Scientist: The target is the chemotaxis protein CheW from Alicyclobacillus: MSDFQAVVFRLGEYQFAADARQVVSIERCAAVQPVPGTLPSIKGVVSRGDEVLPVFDLAEQFGYVSGRDGDQLERSETKLVVVNTDGCKVALAVDDVIDIVQLDDERMVPPPDLVGGVEARYLLGVVGGPEKPVVLMNLERVLSDVQVAQLKQVQERVRG

The starting minibinder is: MSEEEREELERLYRWLEEKAEEYYRQNAGDERRRRKFRELEEILRENPGFFRLFYAVLRSLASQ

Here is the predicted structure of the unmutated complex.
């Protein structure tokens, strides 16, 4: 009984998945307001009612794309996968959200251990077999402490 | 395929061979884990583009 629901999303040509319980919401990317002086993967903020959410571009984080700005994200099929990390709500920009599927622990192929299990905190495994492999990630730990700290500063600067 | 891409893939295959040797040694008594790792090796070798992504993600996360 190791089944769980996973949100499947796309970065470039490749599919990733994360436990749906880590996802607060999935939204279409709207007007991103840039904030100067941030790390390259921090694209700005979006307003959502009374909330201001920082936008983080996962594809740029992994070196898959570079140089795209908030206007490019807004005009594309980009979706925002909103998560909580270290008490900070952040919008992770992804190229599309494909589906929500049932995954089975038995189908997961573990990644190689690079540093005594460090990868297990971030990258949980690979599913979907050789024809269409999908990377299973832990979205609670996808950002470094430095990145989280800057996202919190971005929120503070916009609020005023 | 470019010369740079070929060289990168050769480095990745060597890295995978090293990690596989370590994994099989560390898991000598666990046939289930060894079978699962062989499945991962097959996936990576059959999908060079995915292998490059997989390694890039691991490297990015490990450097954090």
């Amino acid at each position: 009984m190791s089944d769980f629901q996973a949100v499947v999303f796309r970065l470039g040509e490749y599919q990733f998945a994360a436990d749906a319980r880590q996802v607060v919401s999935i939204e279409r990317c709207a007007a991103v307001q840039p904030v100067p002086g941030t790390l390259p993967s921090i694209k700005g903020v979006v307003s959502r009612g009374d909330e201001v959410l920082p936008v983080f571009d996962l594809a740029e984080q992994f070196g898959y794309v570079s140089g795209r700005d908030g206007d490019q994200l807004e005009r594309s099929e980009t979706k925002l996968v909103v998560v909580n990390t270290d008490g900070c709500k952040v919008a992770l920009a992804v190229d599309d959200v494909i589906d929500i599927v049932q995954l089975d622990d038995e189908r997961m192929v573990p990644p190689p251990d690079l540093v005594g299990g460090v990868e297990a905190r971030y990258l949980l495994g690979v599913v979907g077999g050789p024809e269409k492999p999908v990377v299973l990630m832990n979205l609670e730990r996808v950002l470094s402490d430095v990145q989280v700290a800057q996202l919190k500063q971005v929120q503070e600067r916009v609020r005023g | 395929m470019s010369e740079e891409e070929r060289e990168e893939l050769e480095r990745l295959y060597r890295w995978l061979e090293e990690k596989a040797e370590e994994y099989y040694r560390q898991n000598a008594g666990d046939e289930r884990r060894r079978r699962k790792f062989r499945e991962l090796e097959e996936i990576l070798r059959e999908n060079p583009g995915f292998f490059r992504l997989f390694y890039a993600v691991l490297r990015s996360l490990a450097s954090q």

Colleague: All structures and outcomes here are computed, with each effect drawn from comparing predicted interfaces rather than from measurement.

Scientist: Binder Leu40, in helix 2, and Phe54, in helix 3, both touch the target's Pro111, Pro112 and Val126. Is predicted binding lower or higher after L40M+F54P?

Colleague: Lower, with no reliable placement of the binder. Proline probably disrupts helix 3, though methionine could contribute.

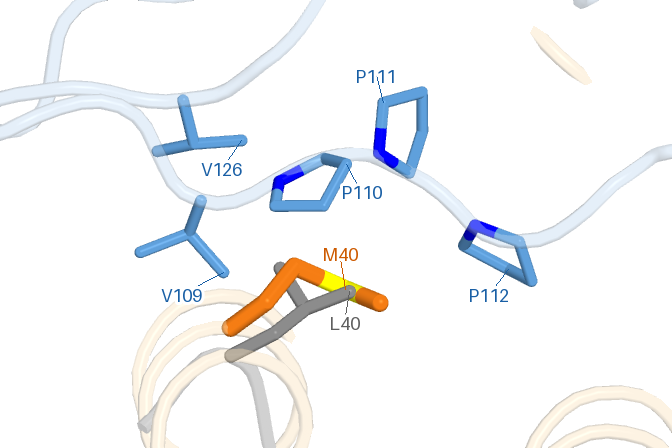
L40M beside target Val109, Pro112 and Val126, with the old side chain gray, the new orange and the target blue. These views use one predicted model apiece and draw its polar contacts as dashes; the text follows the consensus of the predictions, so the two can differ.

Scientist: In helix 2, Ile43 contacts target Val126, Gly129, Pro130 and Pro133; in helix 3, Ala56 grazes target Phe62. Does I43L+F54I+A56G weaken or strengthen the modelled association?

Colleague: Weakens it, leaving the pose uncertain. Two reshaped side chains may fit poorly, and glycine tends to loosen helices.

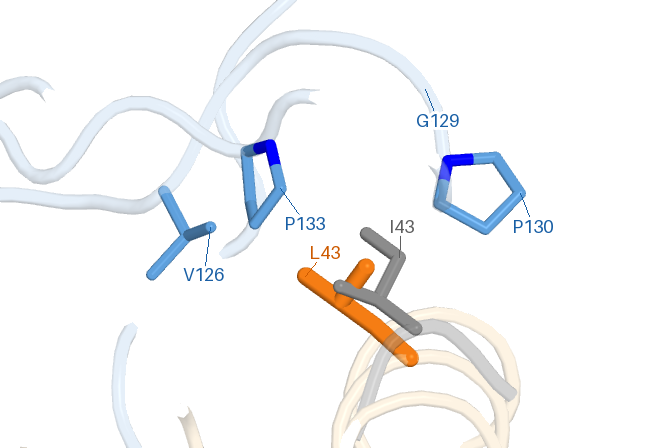
I43L with target Val126, Gly129, Pro130 and Pro133.

Scientist: Binder Glu39 touches target Val109. In helix 3, Gly49's backbone hydrogen-bonds to target Tyr14, and Val57 meets Phe16 and Phe62. Is predicted binding impaired by E39D+G49N+V57P?

Colleague: Yes, and no dependable pose emerges. Another mid-helix proline is my main suspect, but it isn't isolated.

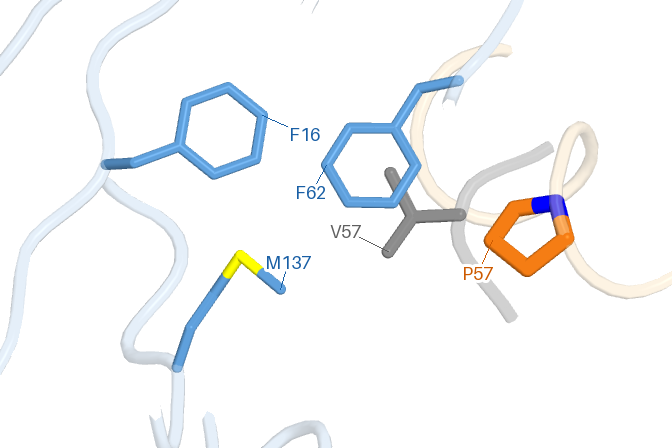
V57P overlaid on the parent's pose, near target Phe16, Phe62 and Met137.

Scientist: Along helix 3, Leu53 contacts target Tyr14, Phe16 and Tyr64, while Phe54 and Leu58 share target Leu123. Is predicted binding lower or higher after L53A+F54L+L58F?

Colleague: Essentially the same, so the parent sequence stays. Ala53 loses target Phe16 but gains a backbone hydrogen bond with Tyr64, Leu54 shifts to Val135, and Phe58 reaches Val115. Gains may offset losses.

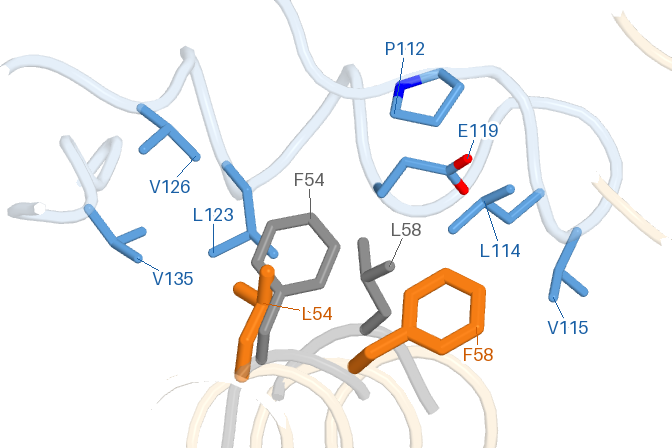
L58F and F54L among target Leu114, Val115, Leu123 and Val135.

Scientist: Binder Phe50 lies against target Tyr14, Val126, Pro133 and Val135, and Glu46 brushes Pro130. Does E39Y+E46I+F50Y weaken or strengthen the predicted association?

Colleague: Weakens it, and the placement is doubtful. Tyrosine's hydroxyl may suit that greasy pocket poorly, though two other edits accompany it.

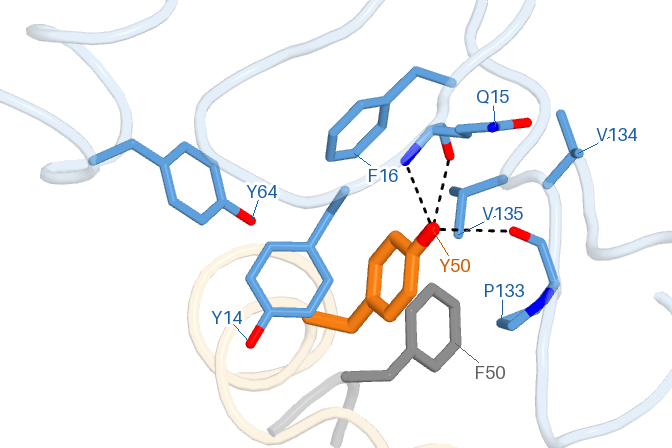
F50Y with target Tyr14, Pro133 and Val135.

Scientist: Phe37, in helix 2, rests on target Pro112, and the binder's loop residue Asn47 hydrogen-bonds to Pro130's backbone. Is modelled binding impaired by F37I+N47E?

Colleague: Yes, with no trustworthy pose. Glutamate cannot donate a hydrogen bond as asparagine does, and isoleucine may cover the proline less well.

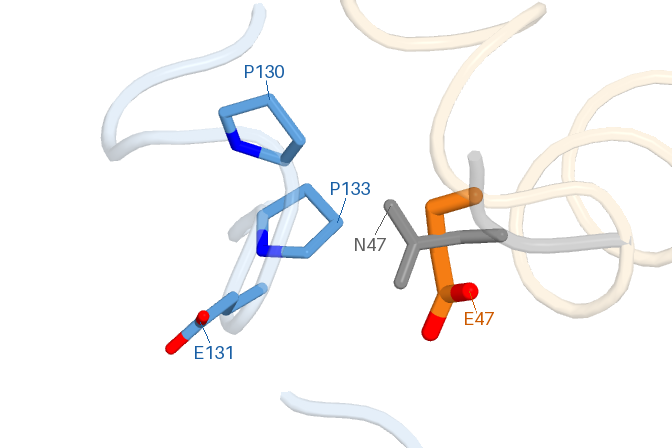
N47E near target Pro130, Glu131 and Pro133.

Scientist: Binder Ile43 and Phe50 share target Val126 and Pro133. Is predicted binding lower or higher after I43A+F50L?

Colleague: Lower, without a convincing arrangement. Shrinking both probably leaves that hydrophobic patch underfilled.

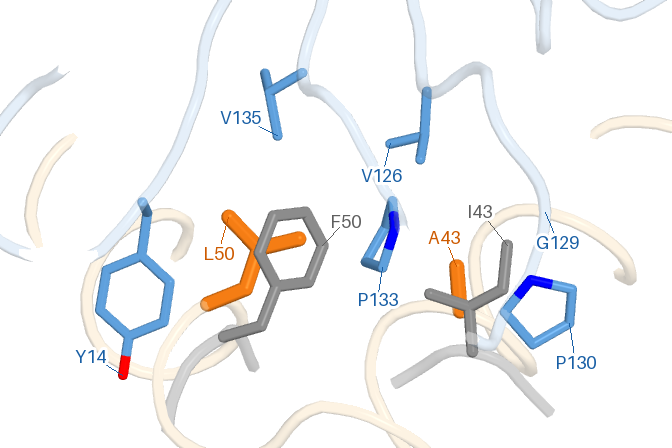
F50L and I43A beside target Tyr14, Val126 and Pro133.

Scientist: Binder Leu40 also covers target Val109, and Gly49 adjoins Tyr14. Does L40T+G49N weaken or strengthen the computed association?

Colleague: Weakens it; the pose is unresolved. Threonine offers less nonpolar surface, and asparagine might crowd the backbone contact.

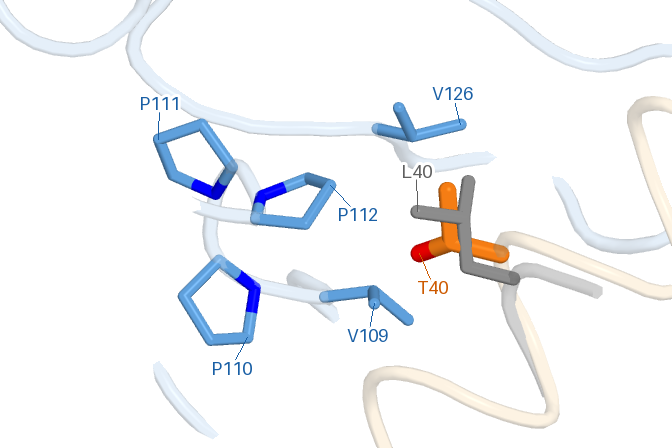
L40T with target Val109, Pro111, Pro112 and Val126.

Scientist: Binder Leu53 sits among the target's aromatic Tyr14, Phe16 and Tyr64. Is predicted binding impaired by L53M?

Colleague: Not at all; it's enhanced, and this mutant becomes the parent sequence. Met53 keeps all three rings and adds target Val135, while binder Val57 and Leu61 gain Leu123. A flexible, unbranched chain probably settles between the rings more easily.

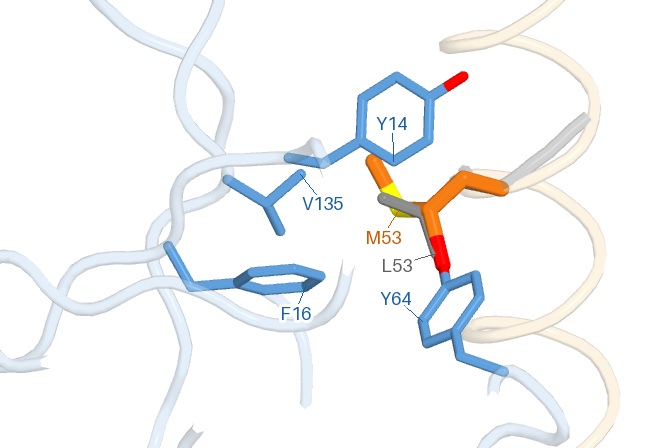
L53M among target Tyr14, Phe16, Tyr64 and Val135.

Scientist: Arg32, in helix 2, forms a salt bridge with target Glu106. Is predicted binding lower or higher after R32N+M53I?

Colleague: Much lower, with no credible pose. Asparagine removes the charge, and isoleucine, branched near the backbone, may fit the aromatic cluster badly.

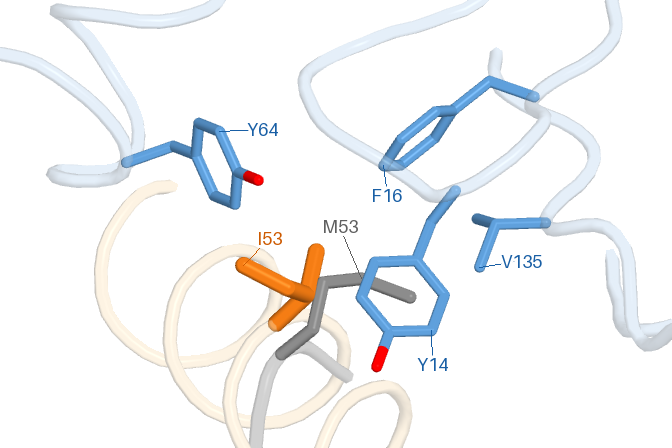
M53I with target Tyr14, Phe16, Tyr64 and Val135.

Scientist: Binder Asn47 still bonds to target Pro130's backbone. Does N47F weaken or strengthen the predicted association?

Colleague: Weakens it. Phe47 lies against target Glu131 and Pro133, which apparently doesn't repay the lost hydrogen bond. Binder Arg32's salt bridge disappears too.

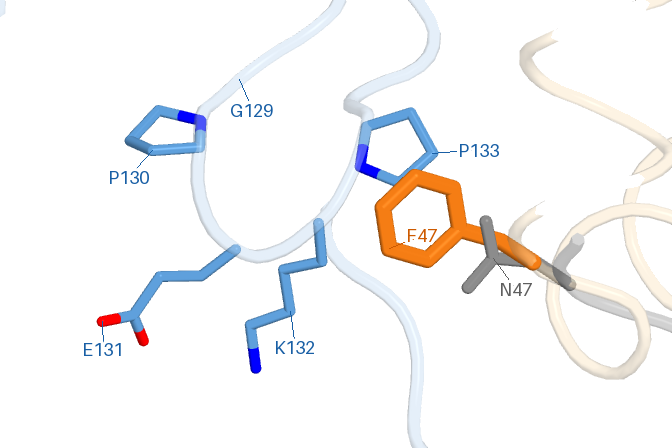
N47F beside target Pro130, Glu131 and Pro133.

Scientist: Binder Phe54 now touches target Leu123 and Val126, with Ala56 just reaching Phe62. Is modelled binding impaired by F54S+A56W?

Colleague: Yes, severely, and the placement is unreliable. Serine probably leaves a hydrophobic gap, while tryptophan may crowd the edge.

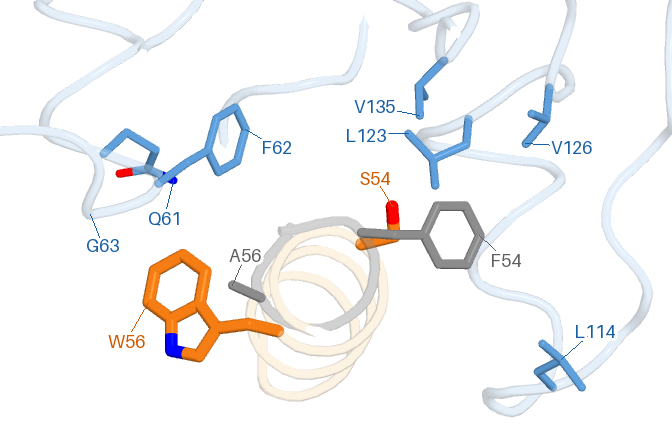
F54S and A56W with target Phe62, Leu123 and Val126.

Scientist: Binder Leu40 contacts target Val109 and Val126, and Met53 occupies the aromatic cluster. Is predicted binding lower or higher after L40I+M53I?

Colleague: Much lower, with no settled pose. Both Ile53 mutants fare badly, which casts suspicion on it, although neither tests it alone.

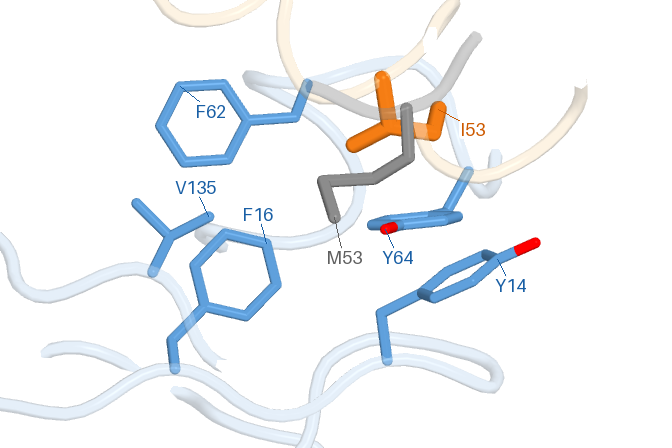
M53I near target Tyr14, Phe16, Phe62 and Tyr64.

Scientist: Gln26, in helix 1, and Leu44, in helix 2, lack steady target contacts; Val57 touches target Phe16, Phe62 and Leu123. Does Q26R+L44F+V57L weaken or strengthen the computed association?

Colleague: Strengthens it, and all three edits carry forward. Leu57 keeps the same partners, perhaps filling the space better. Arg26 grazes target Asp113, and Phe44 makes no lasting contact. The credit can't be divided.

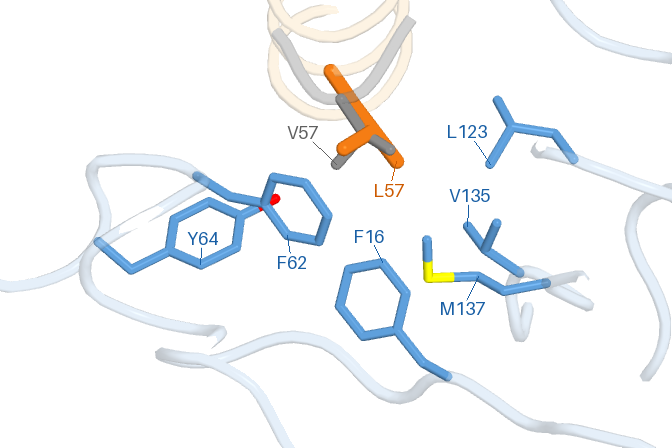
V57L among target Phe16, Phe62 and Leu123.

Scientist: Glu42, in helix 2, has no regular partner, and Ser60, in helix 3, skims target Gln61 and Phe62. Is predicted binding impaired by E42R+S60L?

Colleague: No, it's enhanced, and both join the parent sequence. Arg42 lies against target Pro130 and Leu60 against Phe62, plausibly extending the buried surface at both edges.

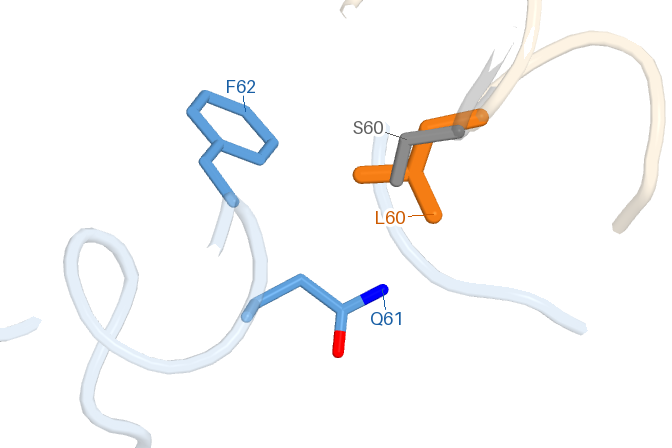
S60L beside target Gln61 and Phe62.

Scientist: Binder Arg26 now forms a salt bridge with target Asp113, while Met53 and Leu57 share Phe16. Is predicted binding lower or higher after R26Q+M53L+L57V?

Colleague: Lower. These reversions remove the bridge, and Val57 loses target Phe16, while Leu53 keeps the three rings. That supports the earlier edits as a group.

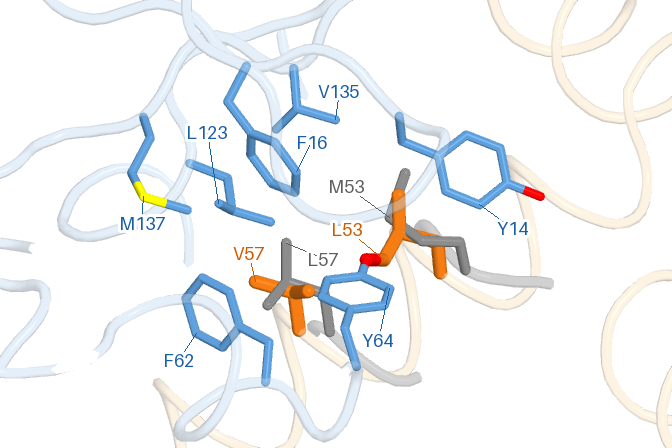
M53L and L57V with target Tyr14, Phe16, Phe62 and Tyr64.

Scientist: In helix 2, Glu39 touches target Val109, and Glu46 now rests on Pro130. Does E39Q+E46N weaken or strengthen the modelled association?

Colleague: Does neither, so the parent sequence stands. Gln39 keeps its partner and Asn46 loses contact, suggesting that neither negative charge is essential.

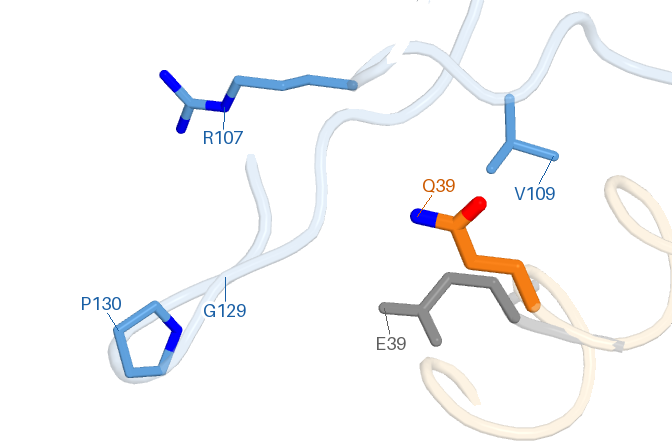
E39Q near target Arg107 and Val109.

Scientist: Binder Met53 and Leu57 together cover target Tyr14, Phe16, Phe62, Tyr64 and Leu123. Is predicted binding impaired by M53F+L57F?

Colleague: Yes, greatly. Both rings keep those partners, but binder Ile43 and Glu46 lose target Pro130. The bulk may displace the binder, though the contacts don't fully explain so large a drop.

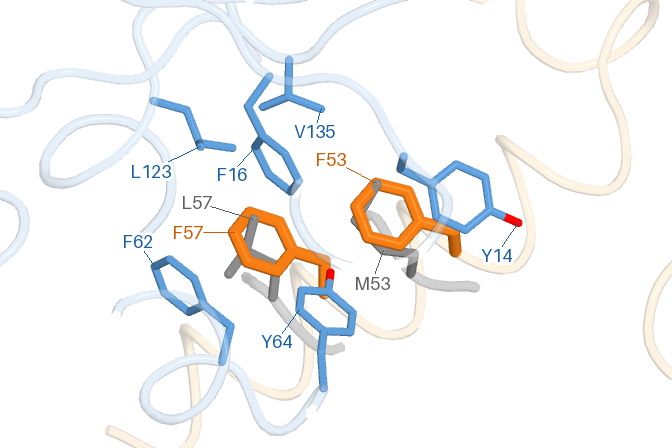
M53F and L57F among target Tyr14, Phe16, Phe62 and Tyr64.

Scientist: Binder Phe37 rests on target Pro112, while Ala62, late in helix 3, has no steady partner. Is predicted binding lower or higher after F37M+A62I?

Colleague: Higher, and both edits are kept. Met37 retains target Pro112, and Ile62 reaches Val115, Val118 and Tyr122. That added hydrophobic packing is the likelier cause, though it isn't isolated.

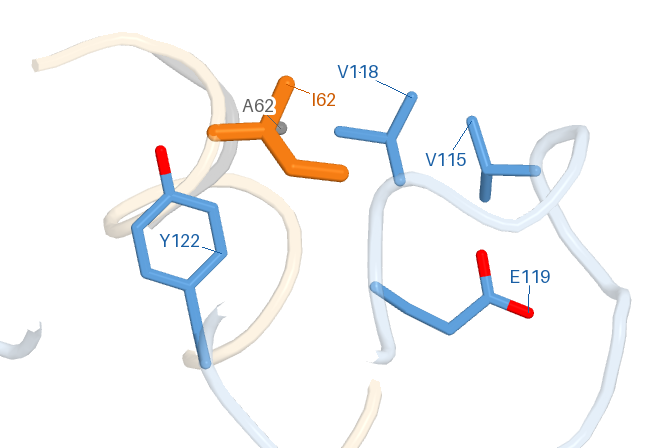
A62I with target Val115, Val118 and Tyr122.

Scientist: Which design is best overall?

Colleague: That last mutant, predicted to bind far better than the start. It carries Q26R+F37M+E42R+L44F+L53M+V57L+S60L+A62I: MSEEEREELERLYRWLEEKAEEYYRRNAGDERRRRKMRELERIFRENPGFFRMFYALLRLLISQ

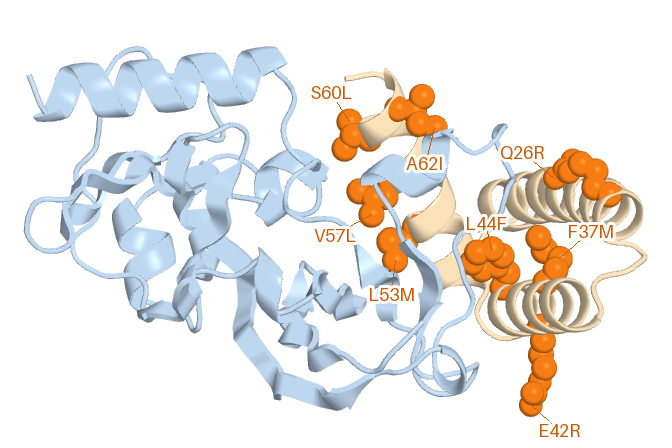
The final complex, with the target pale blue, the binder pale orange and changed side chains as orange spheres.

Scientist: So what does this target want from a binder?

Colleague: The predictions favor a broad hydrophobic face on helices 2 and 3. Binder Leu40, Ile43, Phe50 and Phe54 surround target Val126. The target's aromatic cluster suits flexible methionine at binder position 53, the only gain traced to a single edit, with leucine at 57. Nonpolar Leu60 and Ile62 extend the face, and Arg42 helps cover target Pro130.

They also favor keeping binder Asn47's hydrogen bond to target Pro130 and Gly49's to Tyr14, whereas the charges at 39 and 46 seem dispensable. The final model confidently places the binder, but Arg32 switches to target Asp105 and Arg26's bridge is absent, so individual salt bridges look less dependable.

They disfavor phenylalanine at 47 and paired phenylalanines at 53 and 57. On evidence from combined edits, they also argue against proline in helix 3, isoleucine at 53, and small or polar replacements at 40, 43, 50 and 54.